# A minibinder along the strand edge of a THD domain

The binder covers an exposed β-strand and its surroundings on the target, a THD domain-containing protein from Clupeocephala. This surface offers backbone groups for pairing, with charged, polar and nonpolar side chains alongside.

Target sequence: MMADSKRDIFQKEFALEKYTGIPWQVGLKRGEALELDQDVLVVKEEGYYFIYSQVYYKDPTYAMGHITIRMKKHVVGDESQHVVLFRCIQTMNLKVPYNTCYTGGIVKLDIGDTVEVLIPRPTASISLDGDCTYLGAIKLA

Starting binder, 81 residues: HSEEEEEAAQAFQEEVYRLLEPAMEKLAKAGLQVSANQQPLPDGGVDVTFTVQQEPSREQAARGAALIREFAREVRRARSR

Co-folded model of the target and the binder:
Amino acid sequence: MMADSKRDIFQKEFALEKYTGIPWQVGLKRGEALELDQDVLVVKEEGYYFIYSQVYYKDPTYAMGHITIRMKKHVVGDESQHVVLFRCIQTMNLKVPYNTCYTGGIVKLDIGDTVEVLIPRPTASISLDGDCTYLGAIKLA
Amino acid sequence: HSEEEEEAAQAFQEEVYRLLEPAMEKLAKAGLQVSANQQPLPDGGVDVTFTVQQEPSREQAARGAALIREFAREVRRARSR
Repeated sequence: MMADSKRDIFQKEFALEKYTGIPWQVGLKRGEALELDQDVLVVKEEGYYFIYSQVYYKDPTYAMGHITIRMKKHVVGDESQHVVLFRCIQTMNLKVPYNTCYTGGIVKLDIGDTVEVLIPRPTASISLDGDCTYLGAIKLA
Repeated sequence: HSEEEEEAAQAFQEEVYRLLEPAMEKLAKAGLQVSANQQPLPDGGVDVTFTVQQEPSREQAARGAALIREFAREVRRARSR
């Protein structure tokens, strides 16, 4: 997945606070394990996945970062609907307000789960160039 | 694991993030270029890794180390709750 520079960032409420969402477009896709739906990855095959993301910030602040979230499909007995998989945060320089934050890891995902990247700011200034801001997933087993 | 243990782990993870953000702002104000990654641990704890992105001066390194130690103390206090 790569950021879609033809669309704008958007706000999304998470944990009773407003977060910045990222518009995605399909970059490279092989197989049927994952599908892009409304700016989230939808898991179609149960398994272990390497999930990774990078956001390029151009915001005059001291620190910026993002979270990668797994939303569980609601099935019988499941009380939690979200799990934060990774958080990354990067120092910024007010005079040169450009930097990136990259994170990733291996996670177990189930059919119907979604994976999403959110920025814990109501409005964040980021690059939507796909080689600067991206979200990827590789099924490992 | 019980639902109560899972909720406590999530609350702790959120508390660690709330402590981490101001720590990163202080590091930035001190002129350090650092990234931090937070990942949950199976026991309900968290792993926070700091990566230096640019060689700091001697003064910056001393200040950075002090700030990271302060963060670590706050995390330990939050965990013992």

The binder lays its first strand against the target's, with V34, A36 and Q38 making backbone hydrogen bonds to target T91, I89 and R87, respectively. Its first helix runs over the side chains, from target R87 past I89 to the loop residue Y62. All structures here, and every gain, loss or unchanged result, are computed estimates rather than measurements.

Each candidate is made from the baseline, the best design so far, and compared with it. Substitutions always refer to the binder.

## 1. E14D

E14D leaves predicted binding about the same. Glutamate at this helix position forms a salt bridge with target R87, and aspartate, one methylene shorter, still reaches it. The starting design remains the baseline.

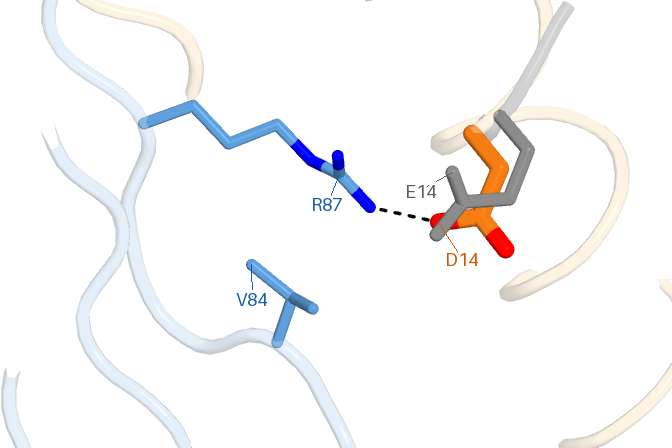
E14D beside target V84 and R87, with the old side chain gray, the new one orange and target residues blue. Only one of the repeated predictions is pictured each time, with dashes for its possible hydrogen bonds; the description keeps to bonds found in a majority of the models.

## 2. A28H

A28H is predicted to weaken binding and is dropped. The alanine's methyl group sits on the helix against target Y62 and T91. With histidine, the binder cannot be placed reliably, which suggests that the spot has too little room for a ring.

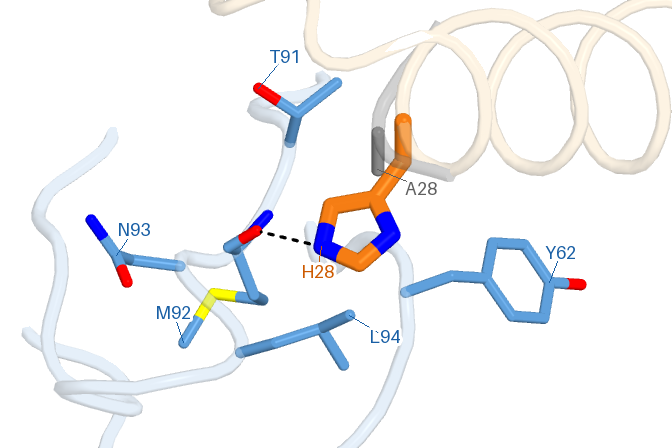
A28H near target Y62, T91 and M92.

## 3. E3P and Y17F

With E3P and Y17F, the modelled interaction gets stronger. Near the helix start, P3 grazes target D78 and E79, where glutamate had no lasting contact. The ring at 17 stays on target R87 and trades P120 for I89. Losing its hydroxyl may suit that nonpolar neighbour, and removing a negative charge near an acidic loop may also help. Their shares are unknown, and both enter the baseline.

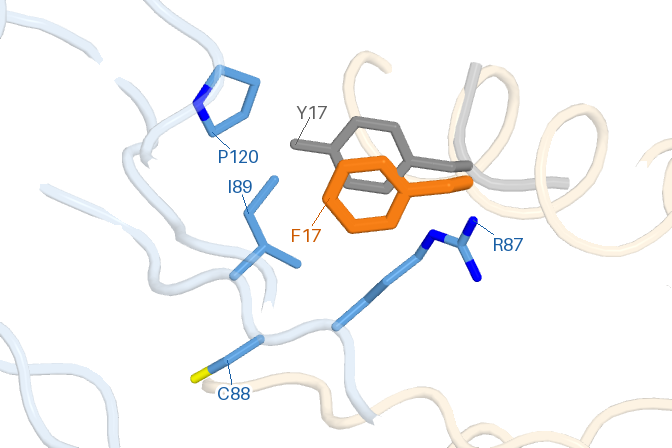
Y17F among target R87, I89 and P120.

## 4. Q13W and L20F

Q13W with L20F gives a far poorer predicted binder, and neither is kept. In the baseline helix, Q13 only brushes target R87, while L20 rests on I89. The candidate has no dependable bound arrangement. Crowding is plausible, but either new ring could be responsible.

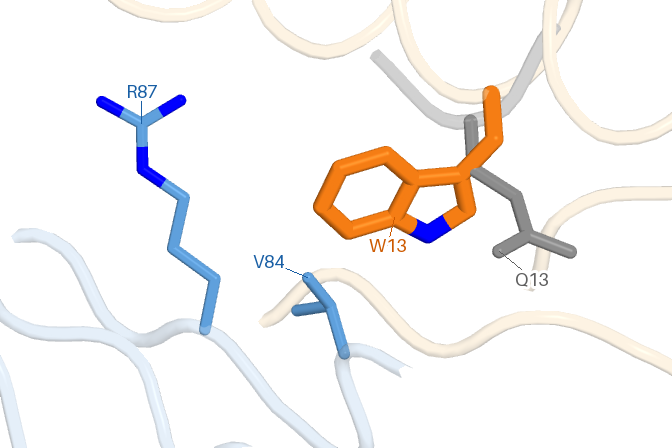
Q13W beside target V84 and R87.

## 5. E21Y and A36L

Computed binding goes down sharply with E21Y and A36L, so the baseline stands. Both original residues meet target I89, E21 by packing from the helix and A36 through the strand backbone. The candidate's placement is uncertain; extra bulk at either site might keep the strands from pairing.

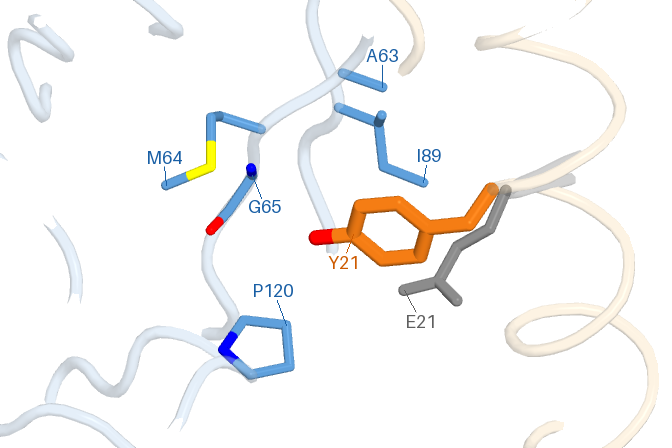
E21Y near target A63, I89 and P120.

## 6. L32P and N37F

The candidate carrying L32P and N37F ranks lower and is set aside. Proline in the binder loop loses the backbone hydrogen bond to target T91. On the strand, F37 lies against target F86 and T103 but gives up asparagine's hydrogen bonds to T103 and the Y102 backbone. Binder E21 and Q39 lose contacts too, though Q33 gains a bond to target T91. The new contacts apparently fail to repay the losses.

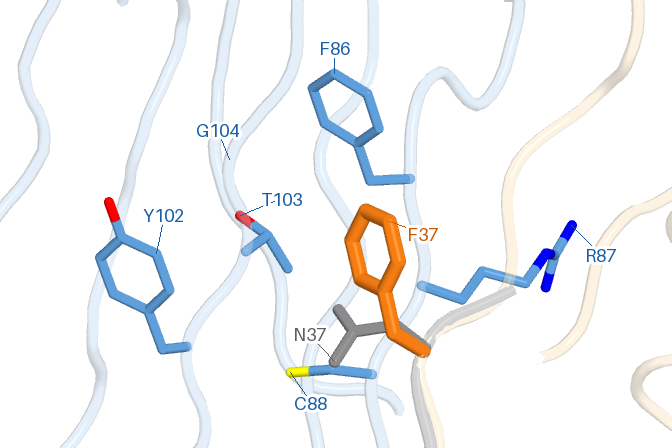
N37F with target F86, Y102 and T103.

## 7. E14D

On the baseline containing P3 and F17, E14D ranks about level. Here E14 hardly reaches target R87, whereas D14 forms a salt bridge with it. The contacts do not explain why this brings no gain, and glutamate stays.

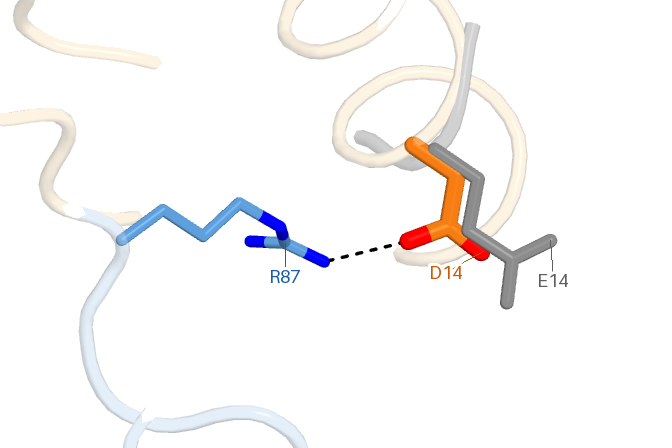
E14D next to target R87.

## 8. M24F and Q38N

Together, M24F and Q38N are predicted to weaken binding, and both are discarded. M24 in the helix covers target I89 and Q90, while Q38 in the strand pairs with R87 and packs against it. No trustworthy complex emerges, so the rigid ring and the shortened amide both remain suspects.

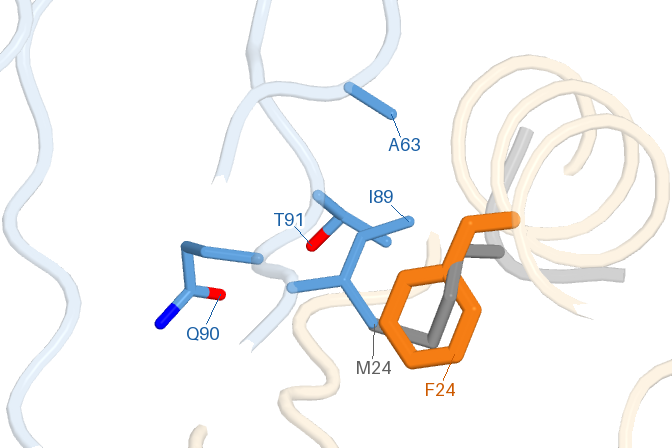
M24F near target A63, I89, Q90 and T91.

## 9. L20M and E21Q

The modelled interaction gets weaker with L20M and E21Q, leaving the baseline unchanged. Methionine keeps leucine's contact with target I89, but Q21 only skims A63 and I89, where glutamate lay against I89. Looser helix packing may be the cost, although methionine's flexibility could also contribute.

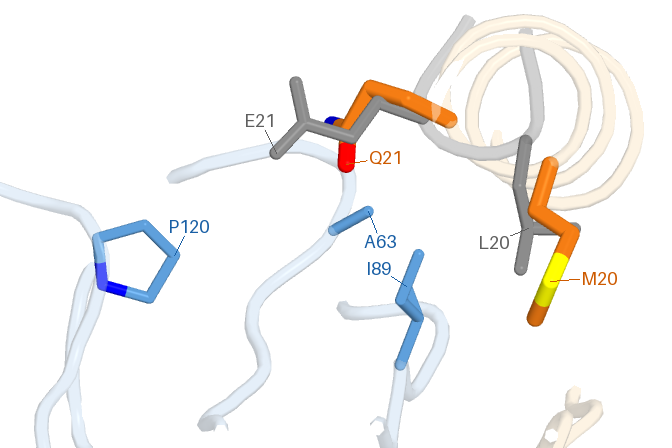
L20M and E21Q beside target A63, I89 and P120.

## 10. Q38V

Q38V makes a poorer predicted binder and is not retained. Valine generally suits a strand, and the backbone bond to target R87 survives, but the packing against that arginine disappears. Binder F17 and E21 also come off target I89, and binder Q39 off target F86, while F17 picks up target V84. The longer glutamine seems to help seat its neighbours.

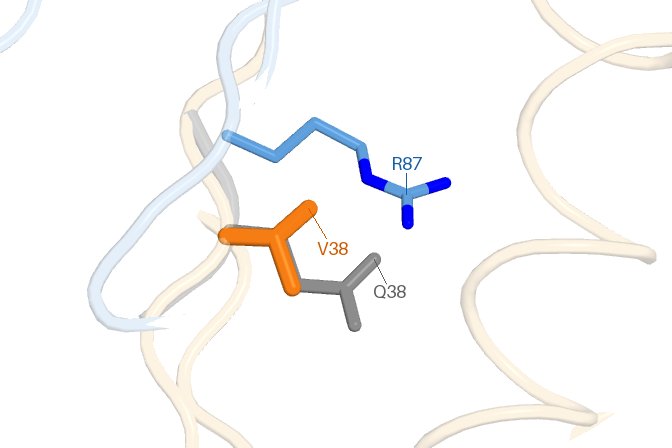
Q38V alongside target R87.

## 11. M24I

Computed binding holds about steady with M24I. Methionine contacts target I89 and Q90; isoleucine keeps I89 and exchanges Q90 for A63 and T91. Either aliphatic side chain appears to cover this patch adequately, and the baseline keeps methionine.

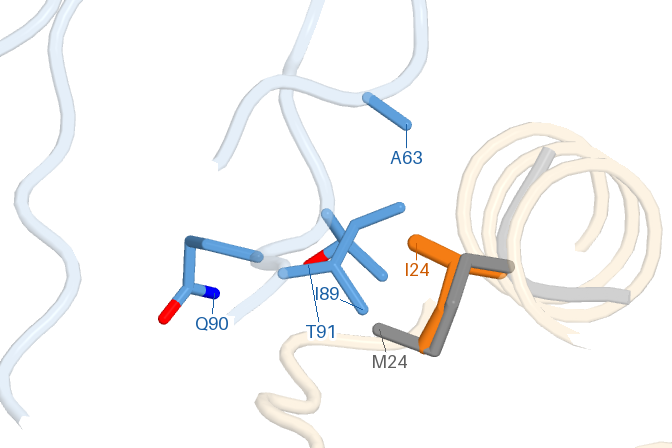
M24I among target A63, I89, Q90 and T91.

## 12. E7R and Q33D

E7R combined with Q33D is predicted to strengthen binding. E7 had no stable partner, but arginine reaches from the helix to form a salt bridge with target D78. In the binder loop, D33 replaces a glancing contact with target T91 by hydrogen bonds to Q90 and N99. Either gain could account for the result, which comes despite binder E21 leaving target I89. Both substitutions are carried forward.

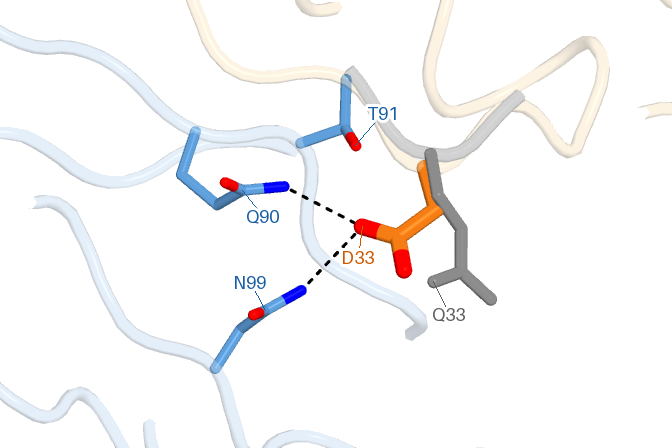
Q33D with target Q90, T91 and N99.

## 13. E14D

With R7 and D33 in place, E14D makes no appreciable difference to predicted binding. Aspartate turns a marginal contact with target R87 into a salt bridge, and binder E21 regains target I89 and a salt bridge to R121. These additions do not show in the outcome, and E14 is retained.

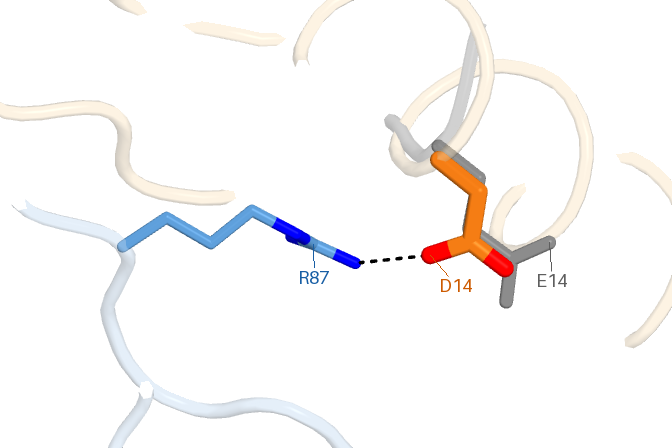
E14D and the nearby target R87.

## 14. K29N

K29N ranks lower, so lysine stays. Its long side chain lies against target Y62 near the end of the helix, whereas asparagine finds no steady partner. Binder S35 gains a contact with target Q90, but losing the cover over the tyrosine probably matters more.

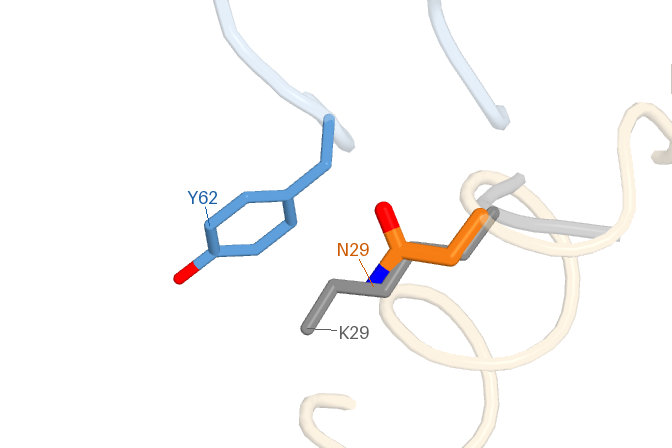
K29N beside target Y62.

## 15. F17Y and D33E

Computed binding goes down when F17Y is paired with D33E, and neither is adopted. Tyrosine keeps target R87 but loses I89. Glutamate preserves the charge at 33 yet loses the hydrogen bonds to target Q90 and N99, perhaps because it is too long. Binder N37 also loses contacts, while Q10 gains a bond to target S80. The two substitutions' effects cannot be separated.

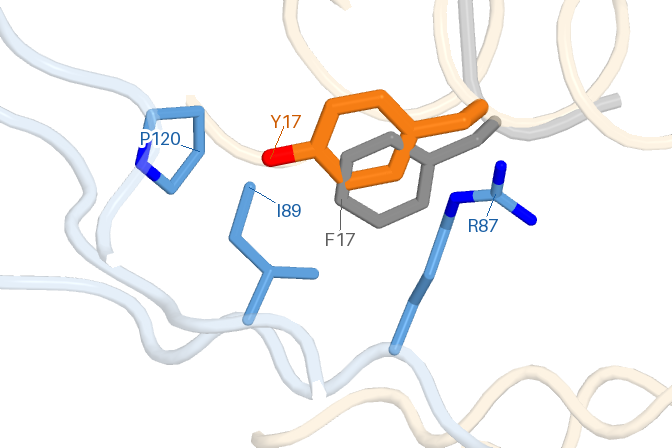
F17Y near target R87, I89 and P120.

## 16. L27H

L27H is predicted to weaken binding greatly and is dropped. Leucine only grazes target T91, so its interface contact does not explain the size of the loss. The candidate cannot be positioned with confidence; possibly a polar ring disturbs how the helix packs within the binder.

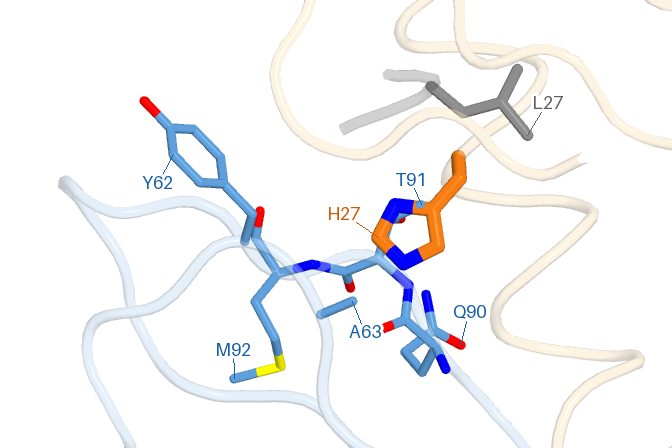
L27H laid onto the earlier design's pose, near target Y62, Q90 and T91.

## 17. Q13D

Q13D gives a better predicted binder and becomes the baseline. Glutamine scarcely met target R87, while aspartate forms a salt bridge with it. One helical turn away, binder Q10 now packs against target V83 and bonds to the V84 backbone, although binder Q39 loses its bond to target G104. Since bridging R87 from position 14 brought no gain, the benefit may depend on this particular geometry or on the added Q10 contacts.

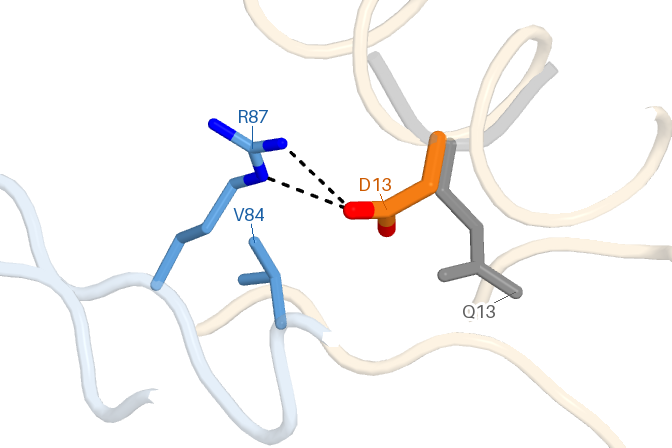
Q13D beside target V84 and R87.

## 18. F17V

The modelled interaction gets much weaker with F17V, and phenylalanine stays. Valine still contacts target R87 and adds a backbone hydrogen bond to it, but no longer reaches I89. On the strand, binder N37 and Q39 lose contacts with target Y102, T103 and F86. A ring spanning R87 and I89 seems to steady the wider interface.

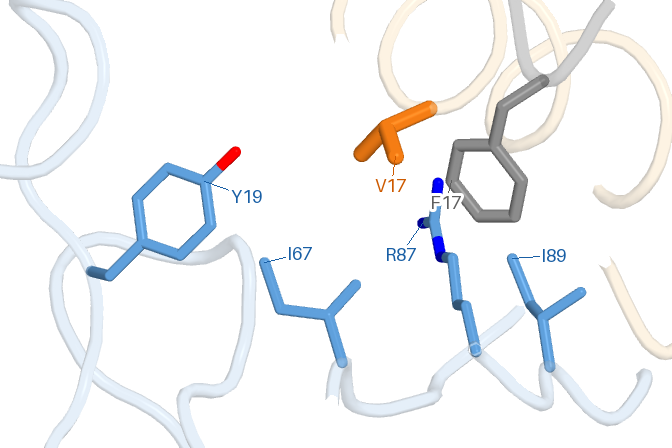
F17V among target Y19, I67, R87 and I89.

## 19. Q10E and L20N

Q10E with L20N ranks lower, and the baseline holds. Glutamate loses the bond to the target V84 backbone, which it may be unable to make without an amide, and only brushes V83. N20 still meets target I89 but sets a polar group against hydrocarbon. Either helix change could be costly, despite a new contact between binder F17 and target P120.

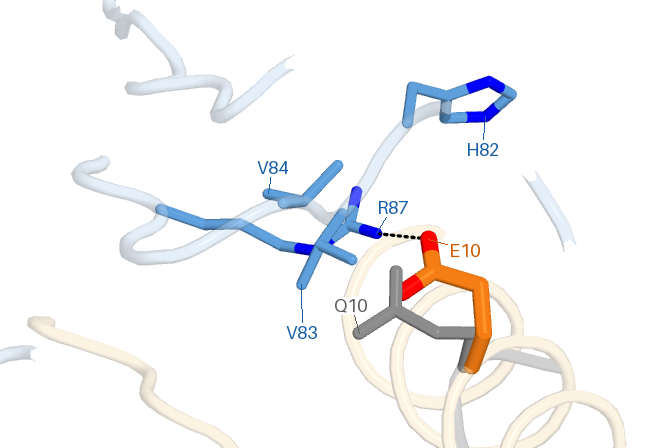
Q10E near target H82, V83 and V84.

## The final design and what the target wants

The best design is candidate 17, which carries E3P, E7R, Q13D, Y17F and Q33D and is a far better predicted binder than the start.

Final sequence: HSPEEERAAQAFDEEVFRLLEPAMEKLAKAGLDVSANQQPLPDGGVDVTFTVQQEPSREQAARGAALIREFAREVRRARSR

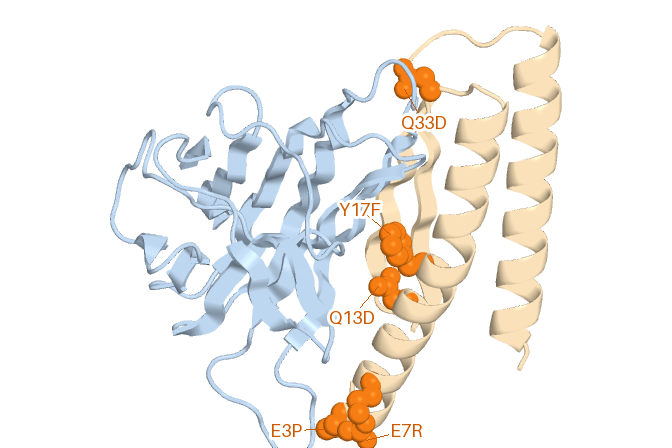
The whole final complex, with the target pale blue, the binder pale orange and side chains that differ from the start as orange spheres.

The predictions favor a binder strand paired with target R87, I89 and T91 through positions 38, 36 and 34. Its side chains appear to count too: glutamine at 38 packs along target R87, and asparagine at 37 bonds to target Y102 and T103.

On the helix, they favor phenylalanine at 17 across target R87 and I89, leucine at 20, methionine or isoleucine at 24, and leucine at 27. A small residue at 28 and a long one at 29 suit target Y62.

Around that core, the preferred design has aspartate at 13 for target R87 and glutamine at 10 for the V84 backbone, while either acid serves at 14. Arginine at 7 for target D78 and aspartate at 33 for target Q90 and N99 are supported as a pair, and proline at 3 only alongside F17.

The predictions argue against shortening the side chains at 17, 29 or 38, and against histidine at 27 or 28. Added bulk or polarity around target I89 also looks unfavorable, though that evidence comes from paired substitutions.